The starting design was an antibody Fv directed at a coil-containing protein from an unclassified Caudoviricetes virus. Every structure and binding effect described here was predicted by computation, not measured at the bench.

Target: MSMFKMHDSDPINMKETKRVDWPFKNMEVGQTVEIGSEHNEMFQKARIAAHALASTKRWKFSTDLGSNGSLYIKRTA

Starting heavy chain (HC) and light chain (LC), each numbered sequentially: VH: EVQLQQSGAELVKPGASVKLSCTASGFTFTEYLIHWVKQRPEQGLEWIGRIDPEDGDTRYDPKFQGKATITADTSSNSAYLQVSSLTSEDTAVYYCARNDFDNNAMDYWGQGTSVTVSS VL: DIQMTQTTSSLSASLGDRVTISCRASQDISNFVNWYQQKPDGTVKLLIYYSYYLDSGVPSRFSGSGSGTDYSLTISNLEQEDVATYFCQQSDSALLTFGGGTKLEIK

This is the structural model for those sequences.
Amino acid sequence: MSMFKMHDSDPINMKETKRVDWPFKNMEVGQTVEIGSEHNEMFQKARIAAHALASTKRWKFSTDLGSNGSLYIKRTA
Amino acid sequence: EVQLQQSGAELVKPGASVKLSCTASGFTFTEYLIHWVKQRPEQGLEWIGRIDPEDGDTRYDPKFQGKATITADTSSNSAYLQVSSLTSEDTAVYYCARNDFDNNAMDYWGQGTSVTVSS
Amino acid sequence: DIQMTQTTSSLSASLGDRVTISCRASQDISNFVNWYQQKPDGTVKLLIYYSYYLDSGVPSRFSGSGSGTDYSLTISNLEQEDVATYFCQQSDSALLTFGGGTKLEIK
Repeated sequence: MSMFKMHDSDPINMKETKRVDWPFKNMEVGQTVEIGSEHNEMFQKARIAAHALASTKRWKFSTDLGSNGSLYIKRTA
Repeated sequence: EVQLQQSGAELVKPGASVKLSCTASGFTFTEYLIHWVKQRPEQGLEWIGRIDPEDGDTRYDPKFQGKATITADTSSNSAYLQVSSLTSEDTAVYYCARNDFDNNAMDYWGQGTSVTVSS
Repeated sequence: DIQMTQTTSSLSASLGDRVTISCRASQDISNFVNWYQQKPDGTVKLLIYYSYYLDSGVPSRFSGSGSGTDYSLTISNLEQEDVATYFCQQSDSALLTFGGGTKLEIK
């Protein structure tokens, strides 16, 4: 059900819905969200949503595809 | 049904100001950005700026800084564009559009409001 | 400021044709390109976001492609309802910009 795993730097589980409730708006600088490889179909949409939020709020995110196949999105500013 | 209903056509004199409205229905107004886009006769689309209705934050193309003012009223689900010190260069159709985070694009547009500046 | 250039301002084609409309950005925009259709009556609709995703309800004869600075919209099996002006738009920058548009007519 969840696409993302939020840490403190830890990911948070998200329920998949008609409209994805992305966790990015609630991230503090330094936090990282992990999206497991079983949700790889959502990776590009996650990048798009993070990019849109960064532009809107004047924030920065970095993204990284981990060796385990997970997508990591970190708020860096 | 998602809709952005824009106010009616305006005929205005040079030097005046005009305030255009864009009323949203069928979606949660505070969850989307509202953009304003200008199209002069026989010309392309030109981004003016946008507002985040949740906190009132605005961003403008530098060409419109001081010329355009974008506001929102969450109680009426409406965004507004005010254009000041009107000249013939301001004769255009003005569109509002919402921005969907899921596609990072202007996925619904209003019908446009025609503004004619005549001496 | 990111400039979006559509060098073809108008295009004429026949029903059933395959047409491609090009758009070039002044810098790499990492697929943050949207395509819009403006009908002759002024109605504007989103067709494609993020270079290649079709918006909901858009016919599959529309497709998008590209990378870096070079992007395109392709319409296969051209229909009469496709008479419109097509605009690319970048959203890589917070200062959004549109291409100049390509007017498509059917001969």

The Fv sat along a helical stretch of the target. LC F32, Y50, Y52 and Y53 covered target Q44, I48 and H51, while HC F101 and N104 lay against target A52. Farther along, HC D52 and D57 formed salt bridges with target K57 and R58, respectively.

## Mutant 1: LC Y53Q

Predicted binding deteriorated after LC Y53Q. The tyrosine had packed against target Q44 and I48, and the mutant could not be placed reliably. Glutamine probably made a poor substitute for a broad ring over the hydrophobic isoleucine.

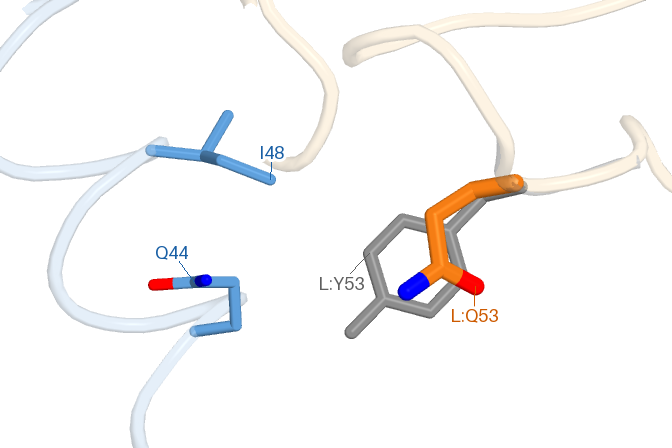
LC Y53Q overlaid on the earlier pose near target Q44 and I48, with the old side chain gray, the new orange and target residues blue. The close-ups each come from a single predicted structure, whose polar contacts are dashed; a bond that most other predictions lack is treated as absent in the text.

## Mutant 2: LC Y52K

The LC Y52K mutant was predicted to bind more loosely than the running best. The tyrosine had hydrogen-bonded to target Q44. Lysine can also donate hydrogen bonds, but its flexibility and charge may have suited the spot poorly. No dependable pose emerged to check this.

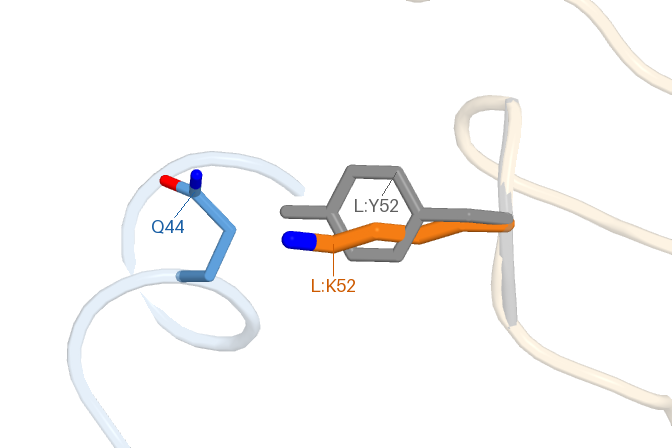
LC Y52K overlaid on the earlier pose beside target Q44.

## Mutant 3: HC D55F + HC R59Y + LC Y52L

Placed in the running best, HC D55F + HC R59Y + LC Y52L shifted predicted binding unfavorably. HC D55 had lacked a steady contact, and HC R59 had sat near the like-charged target R58. Leucine could not keep the LC Y52 hydrogen bond to target Q44, but with the pose uncertain, no single substitution could be blamed.

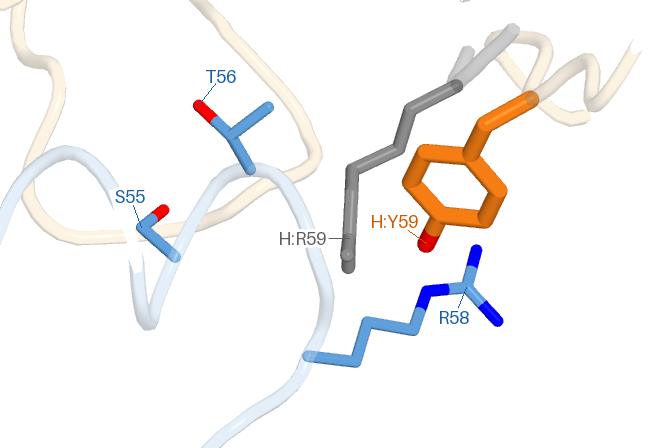
HC R59Y with target S55, T56 and R58.

## Mutant 4: HC L33F + LC Y53K + LC D92S

The HC L33F + LC Y53K + LC D92S combination compromised predicted affinity. HC L33 had grazed target T56, and LC D92 had made a backbone hydrogen bond with target H51. The new pose was unreliable, though losing the LC Y53 ring from target Q44 and I48 again was a plausible contributor.

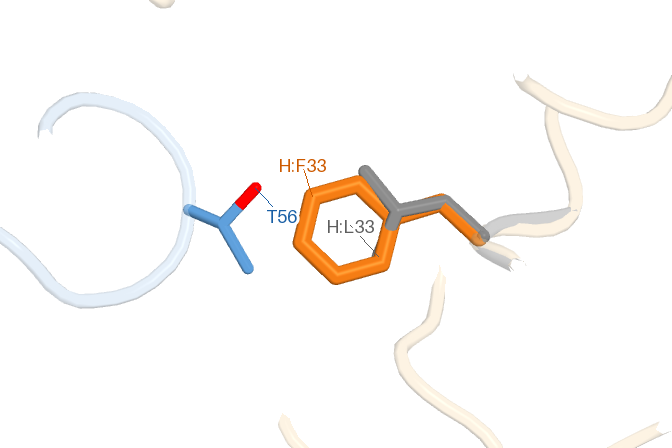
HC L33F overlaid on the earlier pose beside target T56.

## Mutant 5: HC D55E

Predicted binding remained comparable after HC D55E. The aspartate had no steady partner, whereas the longer glutamate packed against target K57 and formed a salt bridge. Exposed charge pairs often gain little over contact with water, which may explain the flat result.

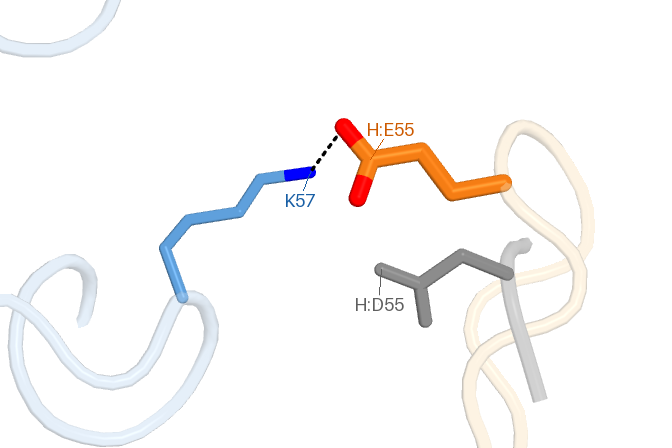
HC D55E beside target K57.

## Mutant 6: LC Y49F

The LC Y49F mutant was predicted to be on par with the running best. This framework tyrosine had only brushed target K45 and I48, and phenylalanine made no lasting contact, so the hydroxyl seemed dispensable.

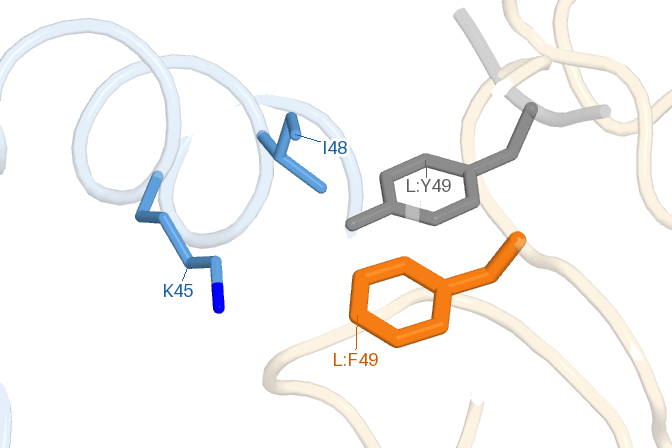
LC Y49F near target K45 and I48.

## Mutant 7: HC F101M + LC Y49L + LC Y50L

Introducing HC F101M + LC Y49L + LC Y50L moved predicted binding in an unfavorable direction. HC F101 had rested on target A52, and LC Y50 on target Q44 and I48, with LC Y49 at the margin. The replacements stayed hydrophobic, hinting that flat aromatic shape mattered somewhere in the set, but the model found no convincing pose.

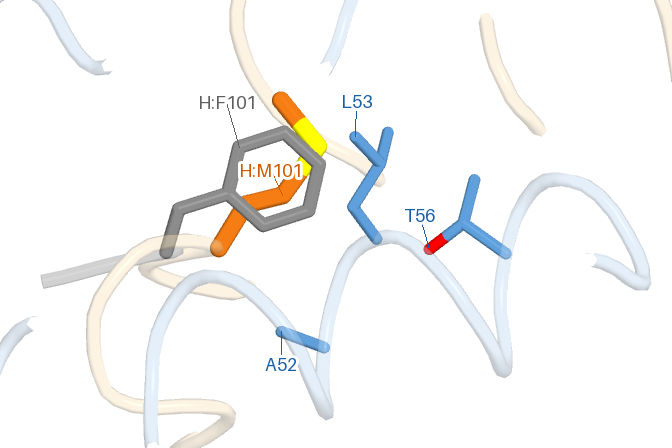
HC F101M overlaid on the earlier pose near target A52, L53 and T56.

## Mutant 8: HC D52Y

The HC D52Y mutation greatly boosted predicted affinity and became the running best. It traded a salt bridge with target K57 for packing against target T56 and K57. Lysine has a long hydrocarbon stem and threonine a methyl group, and covering these with a ring apparently paid better than pairing charges.

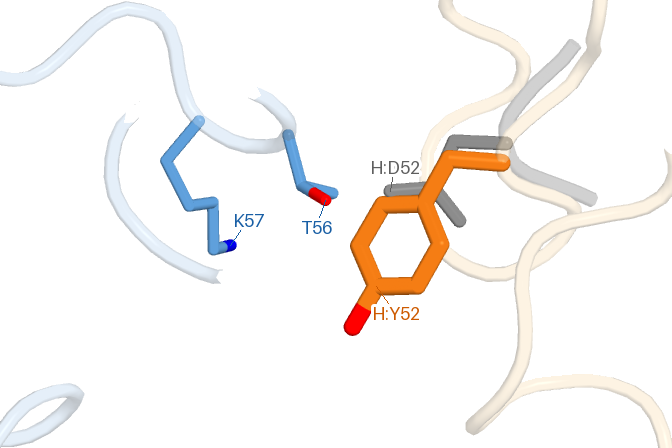
HC D52Y with target T56 and K57.

## Mutant 9: LC Y50D + LC D55R + LC S91F

Predicted binding deteriorated sharply after LC Y50D + LC D55R + LC S91F. LC Y50 had covered target Q44 and I48, LC S91 had made a backbone hydrogen bond with target H51, and LC D55 had no stable contact. A carboxylate beside isoleucine could have been costly, although the uncertain pose and accompanying substitutions left the cause open.

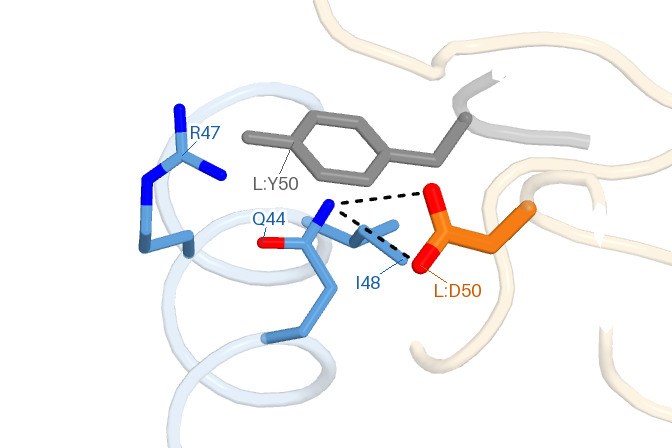
LC Y50D with target Q44, R47 and I48.

## Mutant 10: HC N104P

The HC N104P mutant was predicted to bind more tightly than the running best and was carried forward. Asparagine had packed on target A52, whereas proline lay against target I48. Elsewhere, HC D100 gained a salt bridge with target R19, HC F101 stopped packing on target A52 and T56, and HC D102 lost a hydrogen bond to target W22. Proline restricts the backbone, so it may have reshaped CDR-H3 as well as supplying a nonpolar surface.

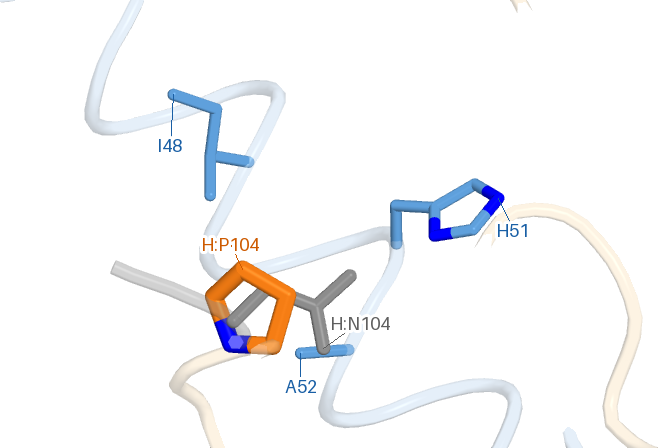
HC N104P with target I48, H51 and A52.

## Mutant 11: HC L33I + HC Y52D + HC F101L

In the running best, HC L33I + HC Y52D + HC F101L shifted predicted binding very unfavorably. HC I33 still packed on target T56, while HC D52 gave up that packing for the old salt bridge with target K57. HC F101 had by then covered target K25 and L53; leucine instead packed on target K57 and bonded to target L53 backbone to backbone. Undoing HC D52Y probably contributed, though its share was not isolated.

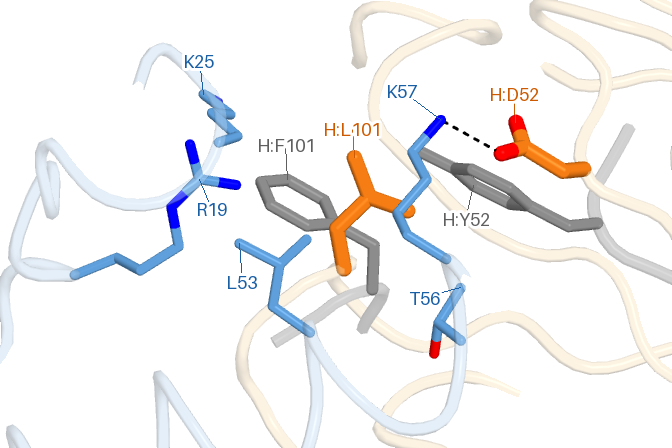
HC F101L and HC Y52D with target R19, K25, L53, T56 and K57.

## Mutant 12: HC N103H + LC F32Y + LC S91K

The HC N103H + LC F32Y + LC S91K combination raised predicted affinity and became the running best. HC H103 only skimmed target A52, as asparagine had, and LC Y32 kept the ring against target I48 and H51. LC S91 had by then scarcely reached target H51, whereas the longer lysine hydrogen-bonded to target S55. That was the clearest new contact, but credit belonged to the set.

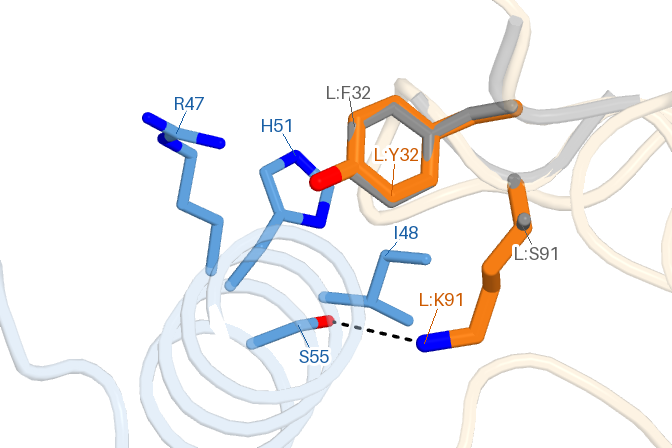
LC F32Y and LC S91K with target R47, I48, H51 and S55.

## Mutant 13: HC D102E

Predicted binding deteriorated after HC D102E. Aspartate had lightly touched target W22, A49, A52 and L53, and glutamate packed against target W22 and L53. Meanwhile, HC D55 lost a salt bridge it had acquired with target K57, and HC T58 lost a backbone hydrogen bond with target R58. Pushing a charge farther into nonpolar surroundings may have outweighed the added packing.

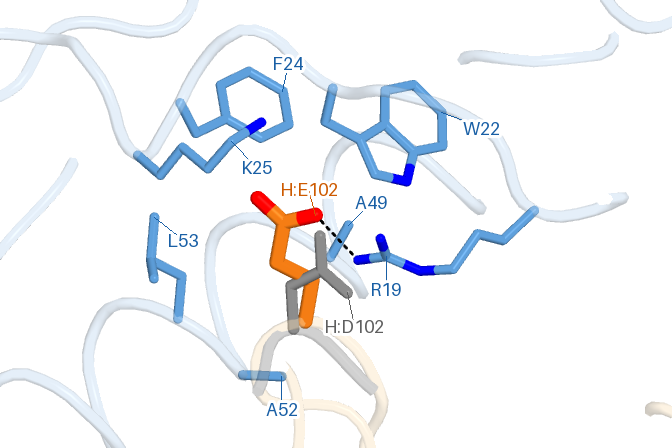
HC D102E with target R19, W22, F24, K25, A49, A52 and L53.

## Mutant 14: HC L33N

The HC L33N mutant was expected to bind about as well as the running best, which stayed unchanged. Packing on target T56 gave way to a hydrogen bond with it. Threonine offers both a methyl and a hydroxyl, so either kind of partner apparently served.

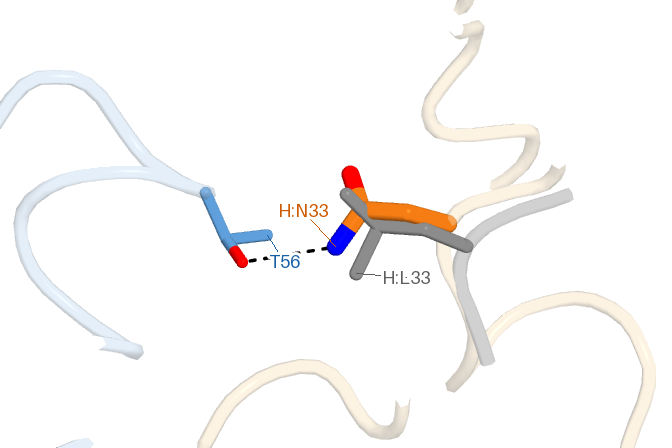
HC L33N beside target T56.

## Mutant 15: HC P104N

Placing HC P104N in the running best shifted predicted binding strongly for the worse. The side chain left target I48 for A52, and HC F101 moved from target K25 back to A52. HC D102 regained its hydrogen bond to target W22, evidently without compensating. This single reversal supported the idea that proline organized the loop.

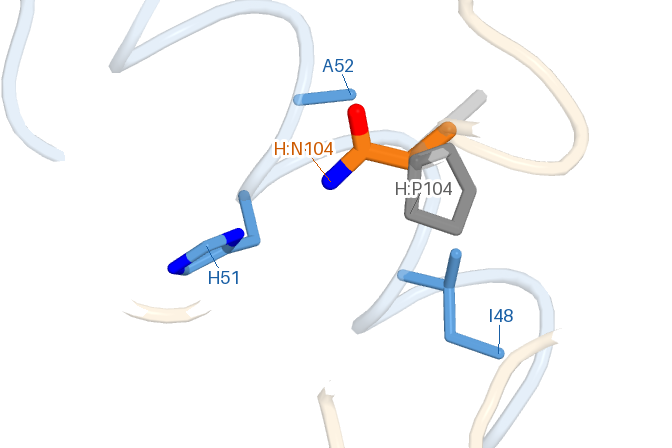
HC P104N with target I48, H51 and A52.

## Mutant 16: HC D57W + HC T58Q + LC D92N

The HC D57W + HC T58Q + LC D92N combination lowered predicted affinity. HC W57 packed on target R58 in place of a salt bridge, HC Q58 lost the backbone hydrogen bond with that arginine, and LC N92 lost a faint contact with target H51. HC R50 also released the backbone of target T56. Swapping an acid for a ring had helped beside target K57, but this set suggested it was no general rule.

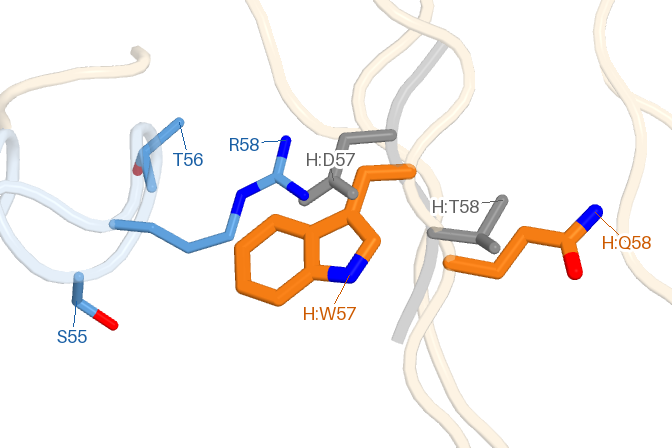
HC D57W and HC T58Q with target S55, T56 and R58.

## What the target wants

The best design overall was mutant 12, carrying HC D52Y + HC N103H + HC N104P + LC F32Y + LC S91K. It had a confidently modelled interface and was predicted to bind far better than the start.

Final design: VH: EVQLQQSGAELVKPGASVKLSCTASGFTFTEYLIHWVKQRPEQGLEWIGRIYPEDGDTRYDPKFQGKATITADTSSNSAYLQVSSLTSEDTAVYYCARNDFDHPAMDYWGQGTSVTVSS VL: DIQMTQTTSSLSASLGDRVTISCRASQDISNYVNWYQQKPDGTVKLLIYYSYYLDSGVPSRFSGSGSGTDYSLTISNLEQEDVATYFCQQKDSALLTFGGGTKLEIK

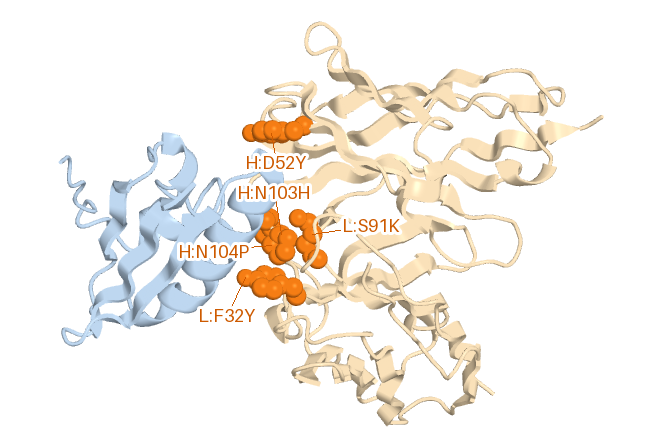
The final complex, with the target pale blue, the binder pale orange and side chains differing from the start as orange spheres.

The predictions most clearly favored tyrosine at HC 52, over target T56 and K57, and proline at HC 104, against target I48. They also favored keeping LC Y53 on target Q44 and I48, and LC Y52 hydrogen-bonded to target Q44.

Support was less direct for aromatic rings at LC 32 and LC 50 around target I48 and at HC 101 against target K25 and L53. The same held for LC K91 reaching target S55 and HC D57 pairing with target R58, since all these positions changed only in groups.

HC 33, HC 55 and LC 49 tolerated the single substitutions tried. The predictions argued against stripping rings from the LC patch over target Q44 and I48, lengthening the acid at HC 102, or giving up the HC 52 tyrosine or HC 104 proline to recover polar contacts.